Side-chain requirements of a nanobody at an acidic site on a Clostridiaceae protein

A surface that mixes carboxylates with exposed hydrophobic side chains poses a double problem. A binder has to cover the nonpolar groups, yet it pays for every nearby charge that it strips of water without supplying a partner. The target here, a conserved domain protein from Clostridiaceae, presents such a site, with aspartates and glutamates set around a tryptophan, a tyrosine and a leucine. All structures and binding effects described below are computed predictions, and none is a measurement.

Target sequence: MLVTELVKKIDFNDSCVNKLVYANGTVILSIDLCMWKQREYQDGASELKEVTLRFLNSANYNWDSEKREEDIDYDTIIDITCKEGTVKIVLEDEDVSVLTFECNEVQVD

Starting nanobody (VHH) sequence: QVQLVESGGGLVQAGGSLRLSCVVSGSVDKPISTGWYRQAPGKQRELVAAIFRTGSTYYVDSVKGRFTISKDNAKKTVYLQMNSLKPEDTADYFCNLMYRDGGIQNVWGQGTQVTVSS

Here is the predicted structure of the unmutated complex.
């Protein structure tokens, strides 16, 4: 699907990151998605869902943080945005981490 | 190791108020949220309100505008302020901590009864 479609449909705020990997032009983000933040959430459904995002054919990857990607330990997603083909992911633990890269296509598993 | 102890339940007239407290002792590595669930006799346990590490909140529609969840990090306490109580709010109220440990896990308190009389 298009990244622009994903960020319009899904509210990532308060979801948590299990793992971030950048390999072979793909950004892989494994998260616990907060289902109760979603517009279509129904009372009684599961509050969380484990989701993997695969941002295909990514370029200009930039990780701006005091820690390395492998040191992510359940960081909170503040927001995921996409402007003019640039994806921006803001994470928070004790400090803020900002990930940016260019990408148009994402797989959701 | 984490333990949750609720207090503040009781009998109250319709239109009244109560404040529930949940004292959290210990910690987990990957907390997600702390919140309140309730269970009326013969019904399933349902989510009432939750507060995330960021301070953002969630409320089920039936309590919006009447209930407020908050936390005091210094006291390791999560509160549920319940105003404009109705007989349908009668239930056993449980504090919950949701966290990740291999999968998604929940810790529950023992509950505190809230009874709202007409």
């Amino acid at each position: 699907m298009l990244v622009t479609e994903l960020v319009k449909k899904i509210d990532f705020n308060d979801s948590c990151v299990n793992k971030l990997v950048y390999a072979n032009g793909t950004v892989i983000l494994s998260i616990d998605l907060c289902m109760w933040k979603q517009r279509e959430y129904q009372d009684g459904a599961s509050e969380l869902k484990e989701v993997t995002l695969r941002f295909l054919n990514s370029a200009n990857y930039n990780w701006d943080s005091e820690k390395r990607e492998e040191d992510i330990d359940y960081d909170t997603i503040i927001d995921i945005t996409c402007k003019e083909g640039t994806v921006k992911i803001v994470l928070e633990d004790e400090d803020v981490s900002v990930l940016t890269f260019e990408c148009n296509e994402v797989q959701v598993d | 190791q984490v333990q949750l102890v609720e207090s503040g339940g009781g009998l109250v007239q319709a239109g009244g108020s109560l404040r529930l407290s949940c004292v959290v002792s210990g910690s987990v590595d990957k907390p997600i949220s702390t919140g309140w669930y309730r269970q009326a006799p013969g019904k399933q346990r349902e989510l009432v309100a939750a507060i995330f590490r960021t301070g953002s909140t969630y409320y089920v529609d039936s309590v919006k505008g009447r209930f407020t969840i908050s936390k005091d990090n210094a006291k390791k306490t999560v509160y549920l302020q319940m105003n404009s109580l109705k007989p349908e709010d009668t239930a056993d109220y449980f504090c919950n901590l949701m966290y990740r440990d291999g999968g998604i896990q929940n810790v529950w308190g023992q509950g505190t009864q809230v009874t709202v009389s007409s």

Residues are numbered sequentially along each chain, without an antibody numbering scheme. In the starting model, the binder's CDR1 loop lies against target Leu48, Asp73 and Tyr74, while CDR2 covers target Asp14, Trp36 and Thr76. CDR3 reaches the target's acidic Asp32, Glu47 and Glu50. Each variant is made from the best design so far and compared with it.

The first variant changes binder Lys30 to Trp in CDR1, where the lysine forms a salt bridge with target Asp73 and rests against Tyr74. The calculation disfavors it. No reliable pose emerges, but a bulky neutral ring is plausibly a poor replacement for a cation beside an aspartate.

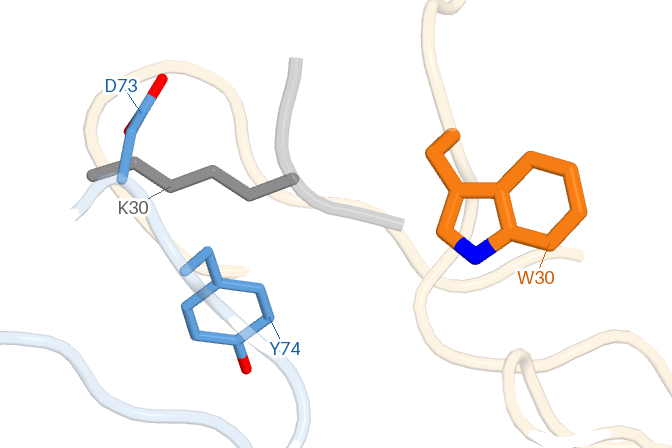
Binder Lys30 to Trp is laid onto the earlier design's pose near target Asp73 and Tyr74, with the old side chain gray, the new one orange and target residues blue. Each close-up shows one of several predicted models, with close polar atoms joined by dashes; the text follows the consensus of the predictions, so the two can differ.

In the binder's CDR2, Phe52 to Val is paired with Arg53 to Trp. The phenylalanine contacts target Asp14, Cys34 and Trp36, and the arginine hydrogen-bonds to target Thr76 and the Tyr74 backbone. This variant scores below the starting design. Its binding geometry is uncertain, and either reduced packing or lost hydrogen bonds could be responsible.

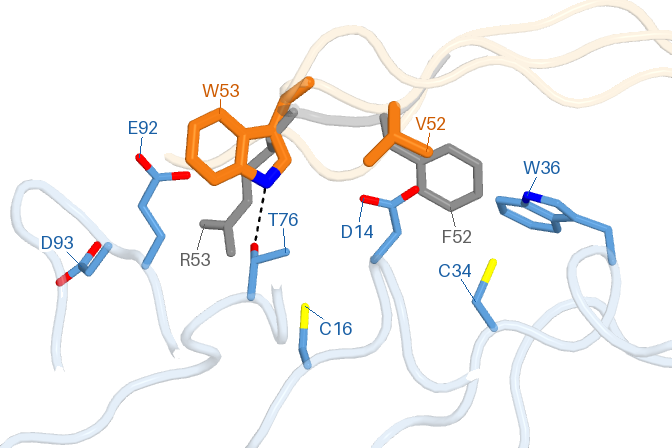
Binder Phe52 to Val and Arg53 to Trp are shown with target residues including Asp14, Cys34, Trp36 and Thr76.

Binder Phe52 to Tyr comes with Arg100 to Asn in CDR3. Phe52 lies against target Trp36, while Arg100 forms salt bridges with target Asp32 and Glu50, hydrogen-bonds to Asn18 and touches Tyr74. The result is a predicted loss. Without a dependable model of the complex, the effects of the added hydroxyl and the removed charge remain unresolved.

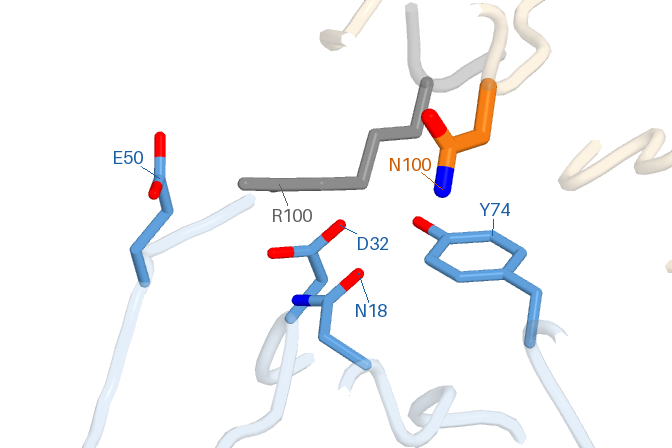
Binder Arg100 to Asn is laid onto the earlier pose among target Asn18, Asp32, Glu50 and Tyr74.

Binder Ser56 to Leu replaces a CDR2 hydroxyl that hydrogen-bonds to target Asp14. The variant is disfavored and cannot be placed with confidence. Leucine probably gives up a polar interaction while offering the charged surroundings nothing in return.

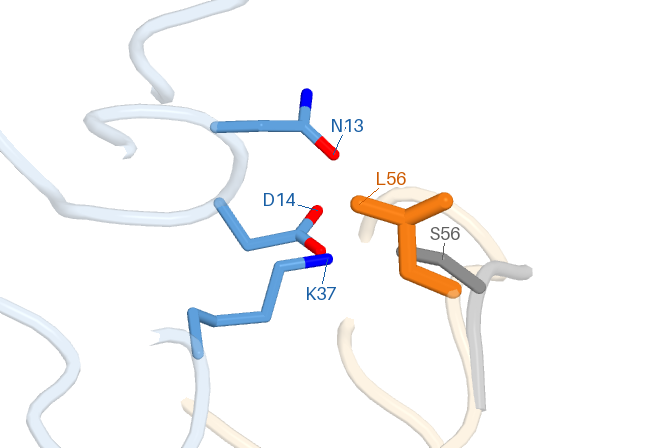
Binder Ser56 to Leu is laid onto the earlier pose beside target Asn13, Asp14 and Lys37.

Another variant combines binder Pro31 to Val with Arg100 to His. The proline only grazes target Tyr74, whereas the arginine pairs with target Asp32 and Glu50. The calculation finds essentially no change, and the starting design is kept. Val31 makes no persistent contact, and His100 sits against target Asp32 and Tyr74 without salt bridges. Binder Lys30 moves its salt bridge from target Asp73 to Asp93 and hydrogen-bonds to the Asp73 backbone. The arginine's ion pairs thus appear dispensable in this setting, perhaps because other contacts compensate.

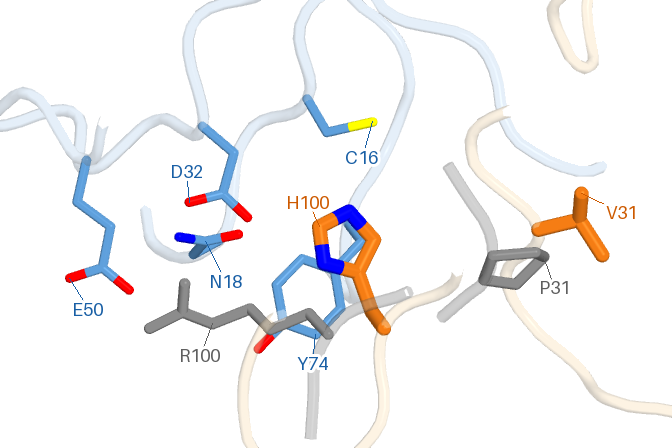
Binder Pro31 to Val and Arg100 to His appear with target Cys16, Asn18, Asp32, Glu50 and Tyr74.

Binder Arg53 to Trp is next joined by Arg100 to Asp, replacing the arginines that engage target Tyr74 and Thr76 on one side and Asp32 and Glu50 on the other. The pair scores below the starting design. No trustworthy pose results. Repulsion between Asp100 and the target's carboxylates is a reasonable inference, although the tryptophan may contribute.

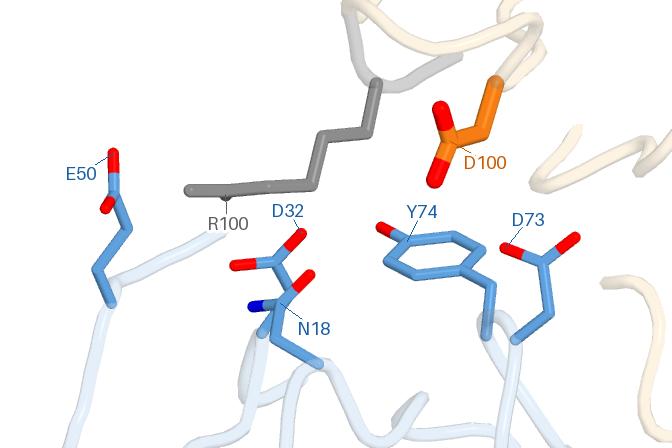
Binder Arg100 to Asp is laid onto the earlier pose near target Asn18, Asp32, Glu50, Asp73 and Tyr74.

Binder Ile32 to Arg alters a CDR1 side chain nestled against target Leu48 and Tyr74. A predicted loss follows. The new contacts cannot be assigned, but a long charged group is likely to be costly to bury among these hydrophobic neighbors.

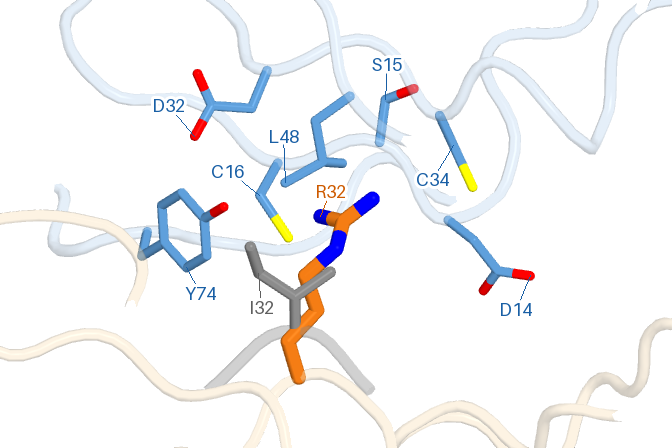
Binder Ile32 to Arg is shown among target residues including Cys16, Asp32, Leu48 and Tyr74.

Binder Ser56 to Gly and Tyr58 to Asn change the CDR2 residues that hydrogen-bond to target Asp14 and lean on target Trp36, respectively. The combination is disfavored by the calculation, which settles on no clear pose. Shortening both side chains may leave this part of the site poorly covered.

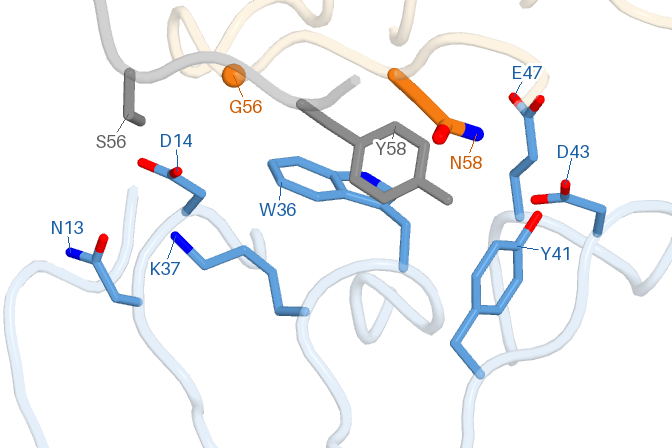
Binder Ser56 to Gly and Tyr58 to Asn appear with target residues including Asp14, Trp36, Tyr41 and Asp43.

Binder Phe52 to Leu is combined with Arg53 to Lys. The original ring touches target Asp14, Cys34 and Trp36, and the arginine bonds to target Thr76 and the Tyr74 backbone. The predicted gain is large, and this becomes the best design so far. Leu52 still meets target Asp14 and Trp36, and Lys53 keeps the backbone hydrogen bond, while binder Lys30 loses its salt bridge to target Asp73. These contacts do not explain the gain. The smaller side chains may seat the loop better while preserving its chemistry, but neither can be credited alone.

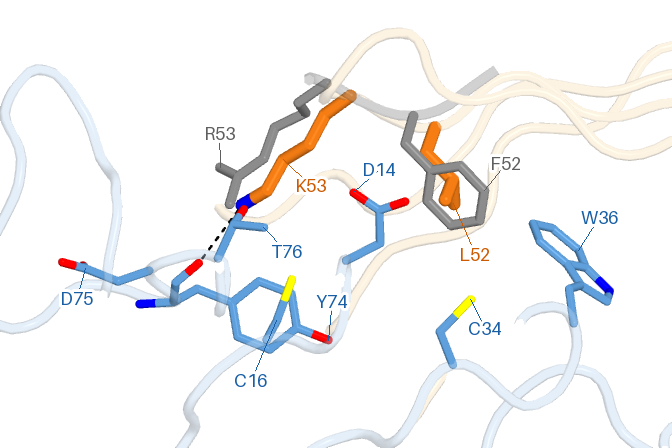
Binder Phe52 to Leu and Arg53 to Lys are shown with target residues including Asp14, Trp36, Tyr74 and Thr76.

With Leu52 and Lys53 in place, binder Ser56 to Arg exchanges the hydrogen-bond partner of target Asp14 for a cation. It scores far below the best design so far and yields no credible pose. Although arginine might seem suited to an aspartate, target Lys37 is also nearby, so repulsion or crowding may outweigh any attraction.

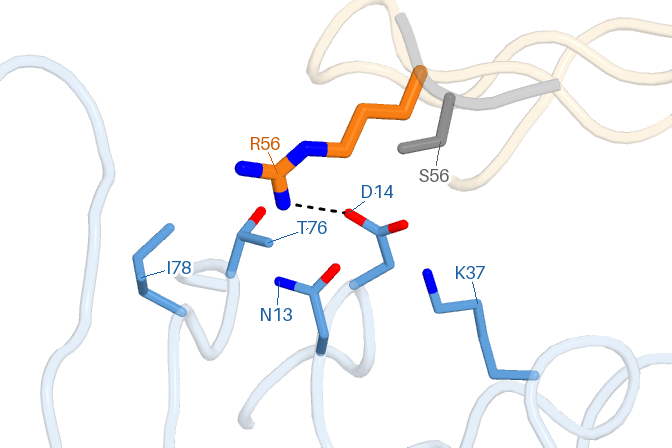
Binder Ser56 to Arg is shown near target Asn13, Asp14, Lys37, Thr76 and Ile78.

Binder Ile32 to Leu moves the branch point of the side chain touching target Leu48 and Tyr74. The calculation favors the substitution, which is carried forward. Leu32 stays against target Leu48, binder Ser33 gains a hydrogen bond to target Glu47, and binder Lys30 recovers its salt bridge to target Asp73. Binder Asp29 also ceases to lie close to that aspartate. Since size and hydrophobicity hardly change, the benefit probably comes from a shape that lets CDR1 settle differently.

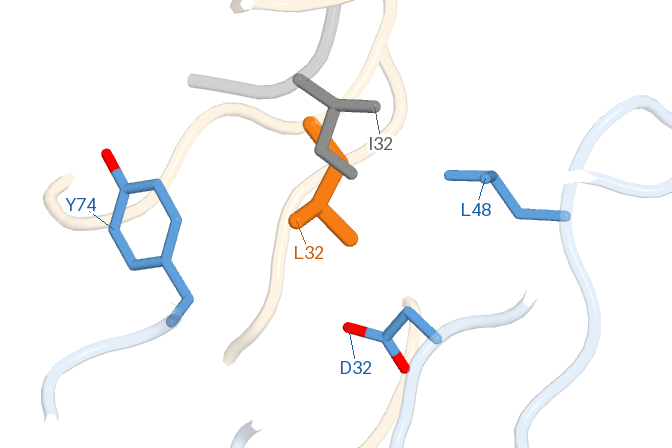
Binder Ile32 to Leu is shown with target Asp32, Leu48 and Tyr74.

Binder Asp29 to Ser is paired with Ser56 to Glu. The aspartate only brushes target Tyr74, and the serine contacts and hydrogen-bonds to target Asp14. This variant scores above the best design so far and replaces it. Ser29 remains peripheral, whereas Glu56 lies along target Trp36 and Lys37 and forms a salt bridge with the lysine, despite the like charge of Asp14 nearby. That ion pair could explain why glutamate fares differently from leucine and arginine here, though removing the charge at binder position 29 may also help.

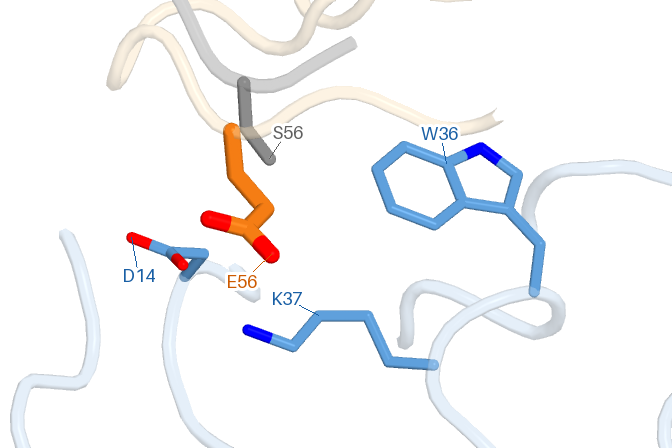
Binder Ser56 to Glu is shown with target Asp14, Trp36 and Lys37.

Binder Tyr58 to Phe comes with Ile104 to Met in CDR3. At this stage the tyrosine contacts target Trp36 and Tyr41 and hydrogen-bonds to Asp43, while the isoleucine fits against target Asp32, Leu48, Lys49 and Glu50. The pair is strongly disfavored. Phe58 keeps the aromatic contacts but lacks the hydrogen bond, and Met104 retains only target Asp32 and Leu48. Binder Glu56 also loses its salt bridge. The missing hydroxyl and the altered CDR3 packing are both plausible causes.

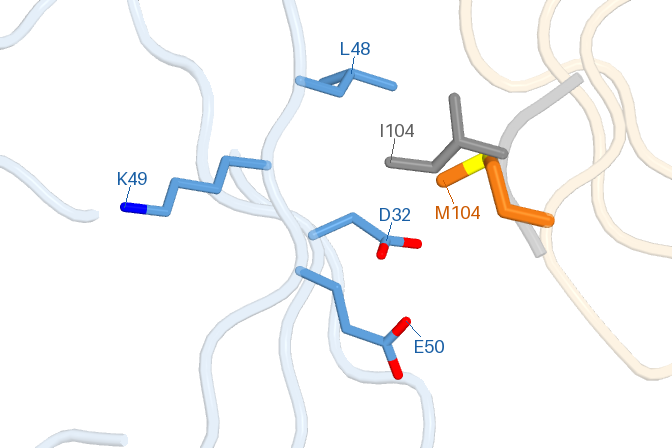
Binder Ile104 to Met is shown against target Asp32, Leu48, Lys49 and Glu50.

Binder Lys30 to Arg and Arg100 to Lys swap the cations that pair with target Asp73 and with target Asp32 and Glu50, respectively. The outcome is a large predicted loss. Those salt bridges all survive, so charge pairing does not account for it. Elsewhere, binder Pro31 loses a backbone hydrogen bond to target Tyr74 and binder Leu32 loses contact with target Cys16, suggesting that the shape of one or both cations affects how the nanobody sits.

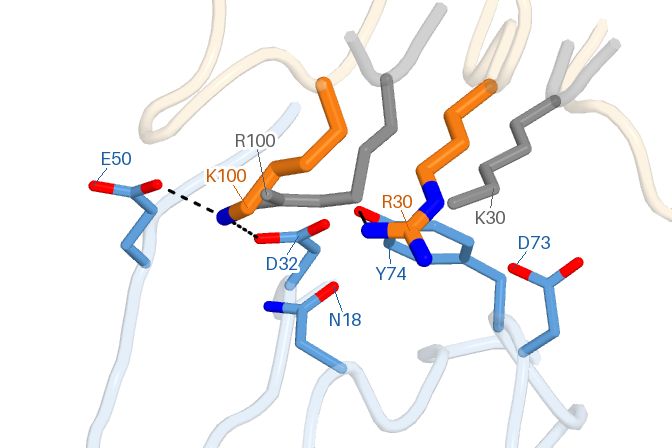
Binder Lys30 to Arg and Arg100 to Lys appear with target Asn18, Asp32, Glu50, Asp73 and Tyr74.

Binder Lys30 to Leu puts a neutral side chain where the lysine meets target Asp73 and Tyr74. It scores far below the best design so far. Leu30 still touches the tyrosine, but the salt bridge disappears, as do the Pro31 hydrogen bond and the Leu32 contact with target Cys16. Together with the tryptophan result, this suggests that hydrophobic contact alone cannot replace lysine here.

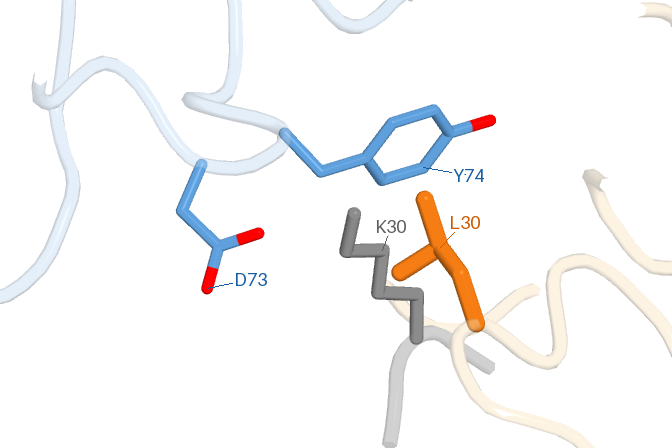
Binder Lys30 to Leu is shown beside target Asp73 and Tyr74.

Binder Ser29 to Lys and Gly103 to Ile alter residues that only skim target Tyr74 and Glu50, respectively. The calculation strongly disfavors this variant. Neither new side chain holds a steady contact, so direct interactions offer little explanation. The same Pro31 and Leu32 contacts are lost again, and an indirect effect on loop shape is possible, since glycine permits backbone angles that isoleucine does not.

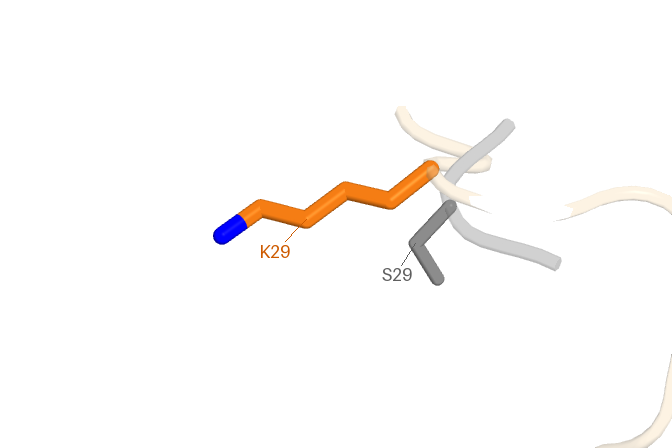
Binder Ser29 to Lys is shown with no target residue close enough to be drawn.

The best design overall carries Asp29 to Ser, Ile32 to Leu, Phe52 to Leu, Arg53 to Lys and Ser56 to Glu. It scores far above the starting design, and its interface is predicted with confidence.

Final nanobody sequence: QVQLVESGGGLVQAGGSLRLSCVVSGSVSKPLSTGWYRQAPGKQRELVAAILKTGETYYVDSVKGRFTISKDNAKKTVYLQMNSLKPEDTADYFCNLMYRDGGIQNVWGQGTQVTVSS

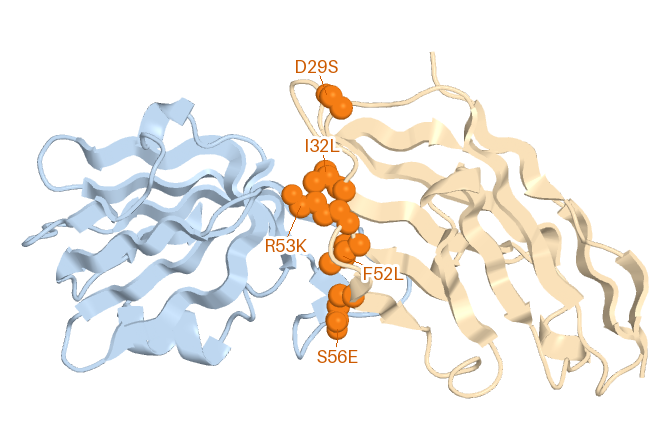
The whole final complex shows the target in pale blue and the binder in pale orange, with side chains that differ from the start as orange spheres.

The predictions favor a binder that covers this target's hydrophobic patches with medium-sized aliphatic side chains and matches the surrounding charges locally. In the final model, binder Leu32 contacts target Cys16, Asp32, Leu48 and Tyr74, and binder Leu52 contacts target Asp14, Cys34 and Trp36. Binder Met98 and Ile104 add cover over target Leu48, while binder Tyr58 offers a ring to target Trp36 and a hydroxyl to Asp43. Around this packing, the favored binder residues are Lys30 facing target Asp73, Lys53 bonding to target Thr76 and the Tyr74 backbone, Arg100 facing target Asp32 and Glu50, and Glu56 facing target Lys37. Hydroxyls on binder Ser33 and Tyr37 serve target Glu47, and that of binder Thr54 serves target Asp14, although these positions are not varied. Of the retained substitutions, only Ile32 to Leu is tested alone.

On the binder, the predictions argue against hydrophobic residues at position 30, arginine at 32, and leucine or arginine at 56. Paired substitutions cast less specific doubt on tryptophan at 53, asparagine or aspartate at 100, and replacement of Tyr58, Gly103 or Ile104. Although the site is acidic, added positive charge is not rewarded in these variants, and side chains of similar chemistry can fare very differently, so shape deserves as much attention as charge.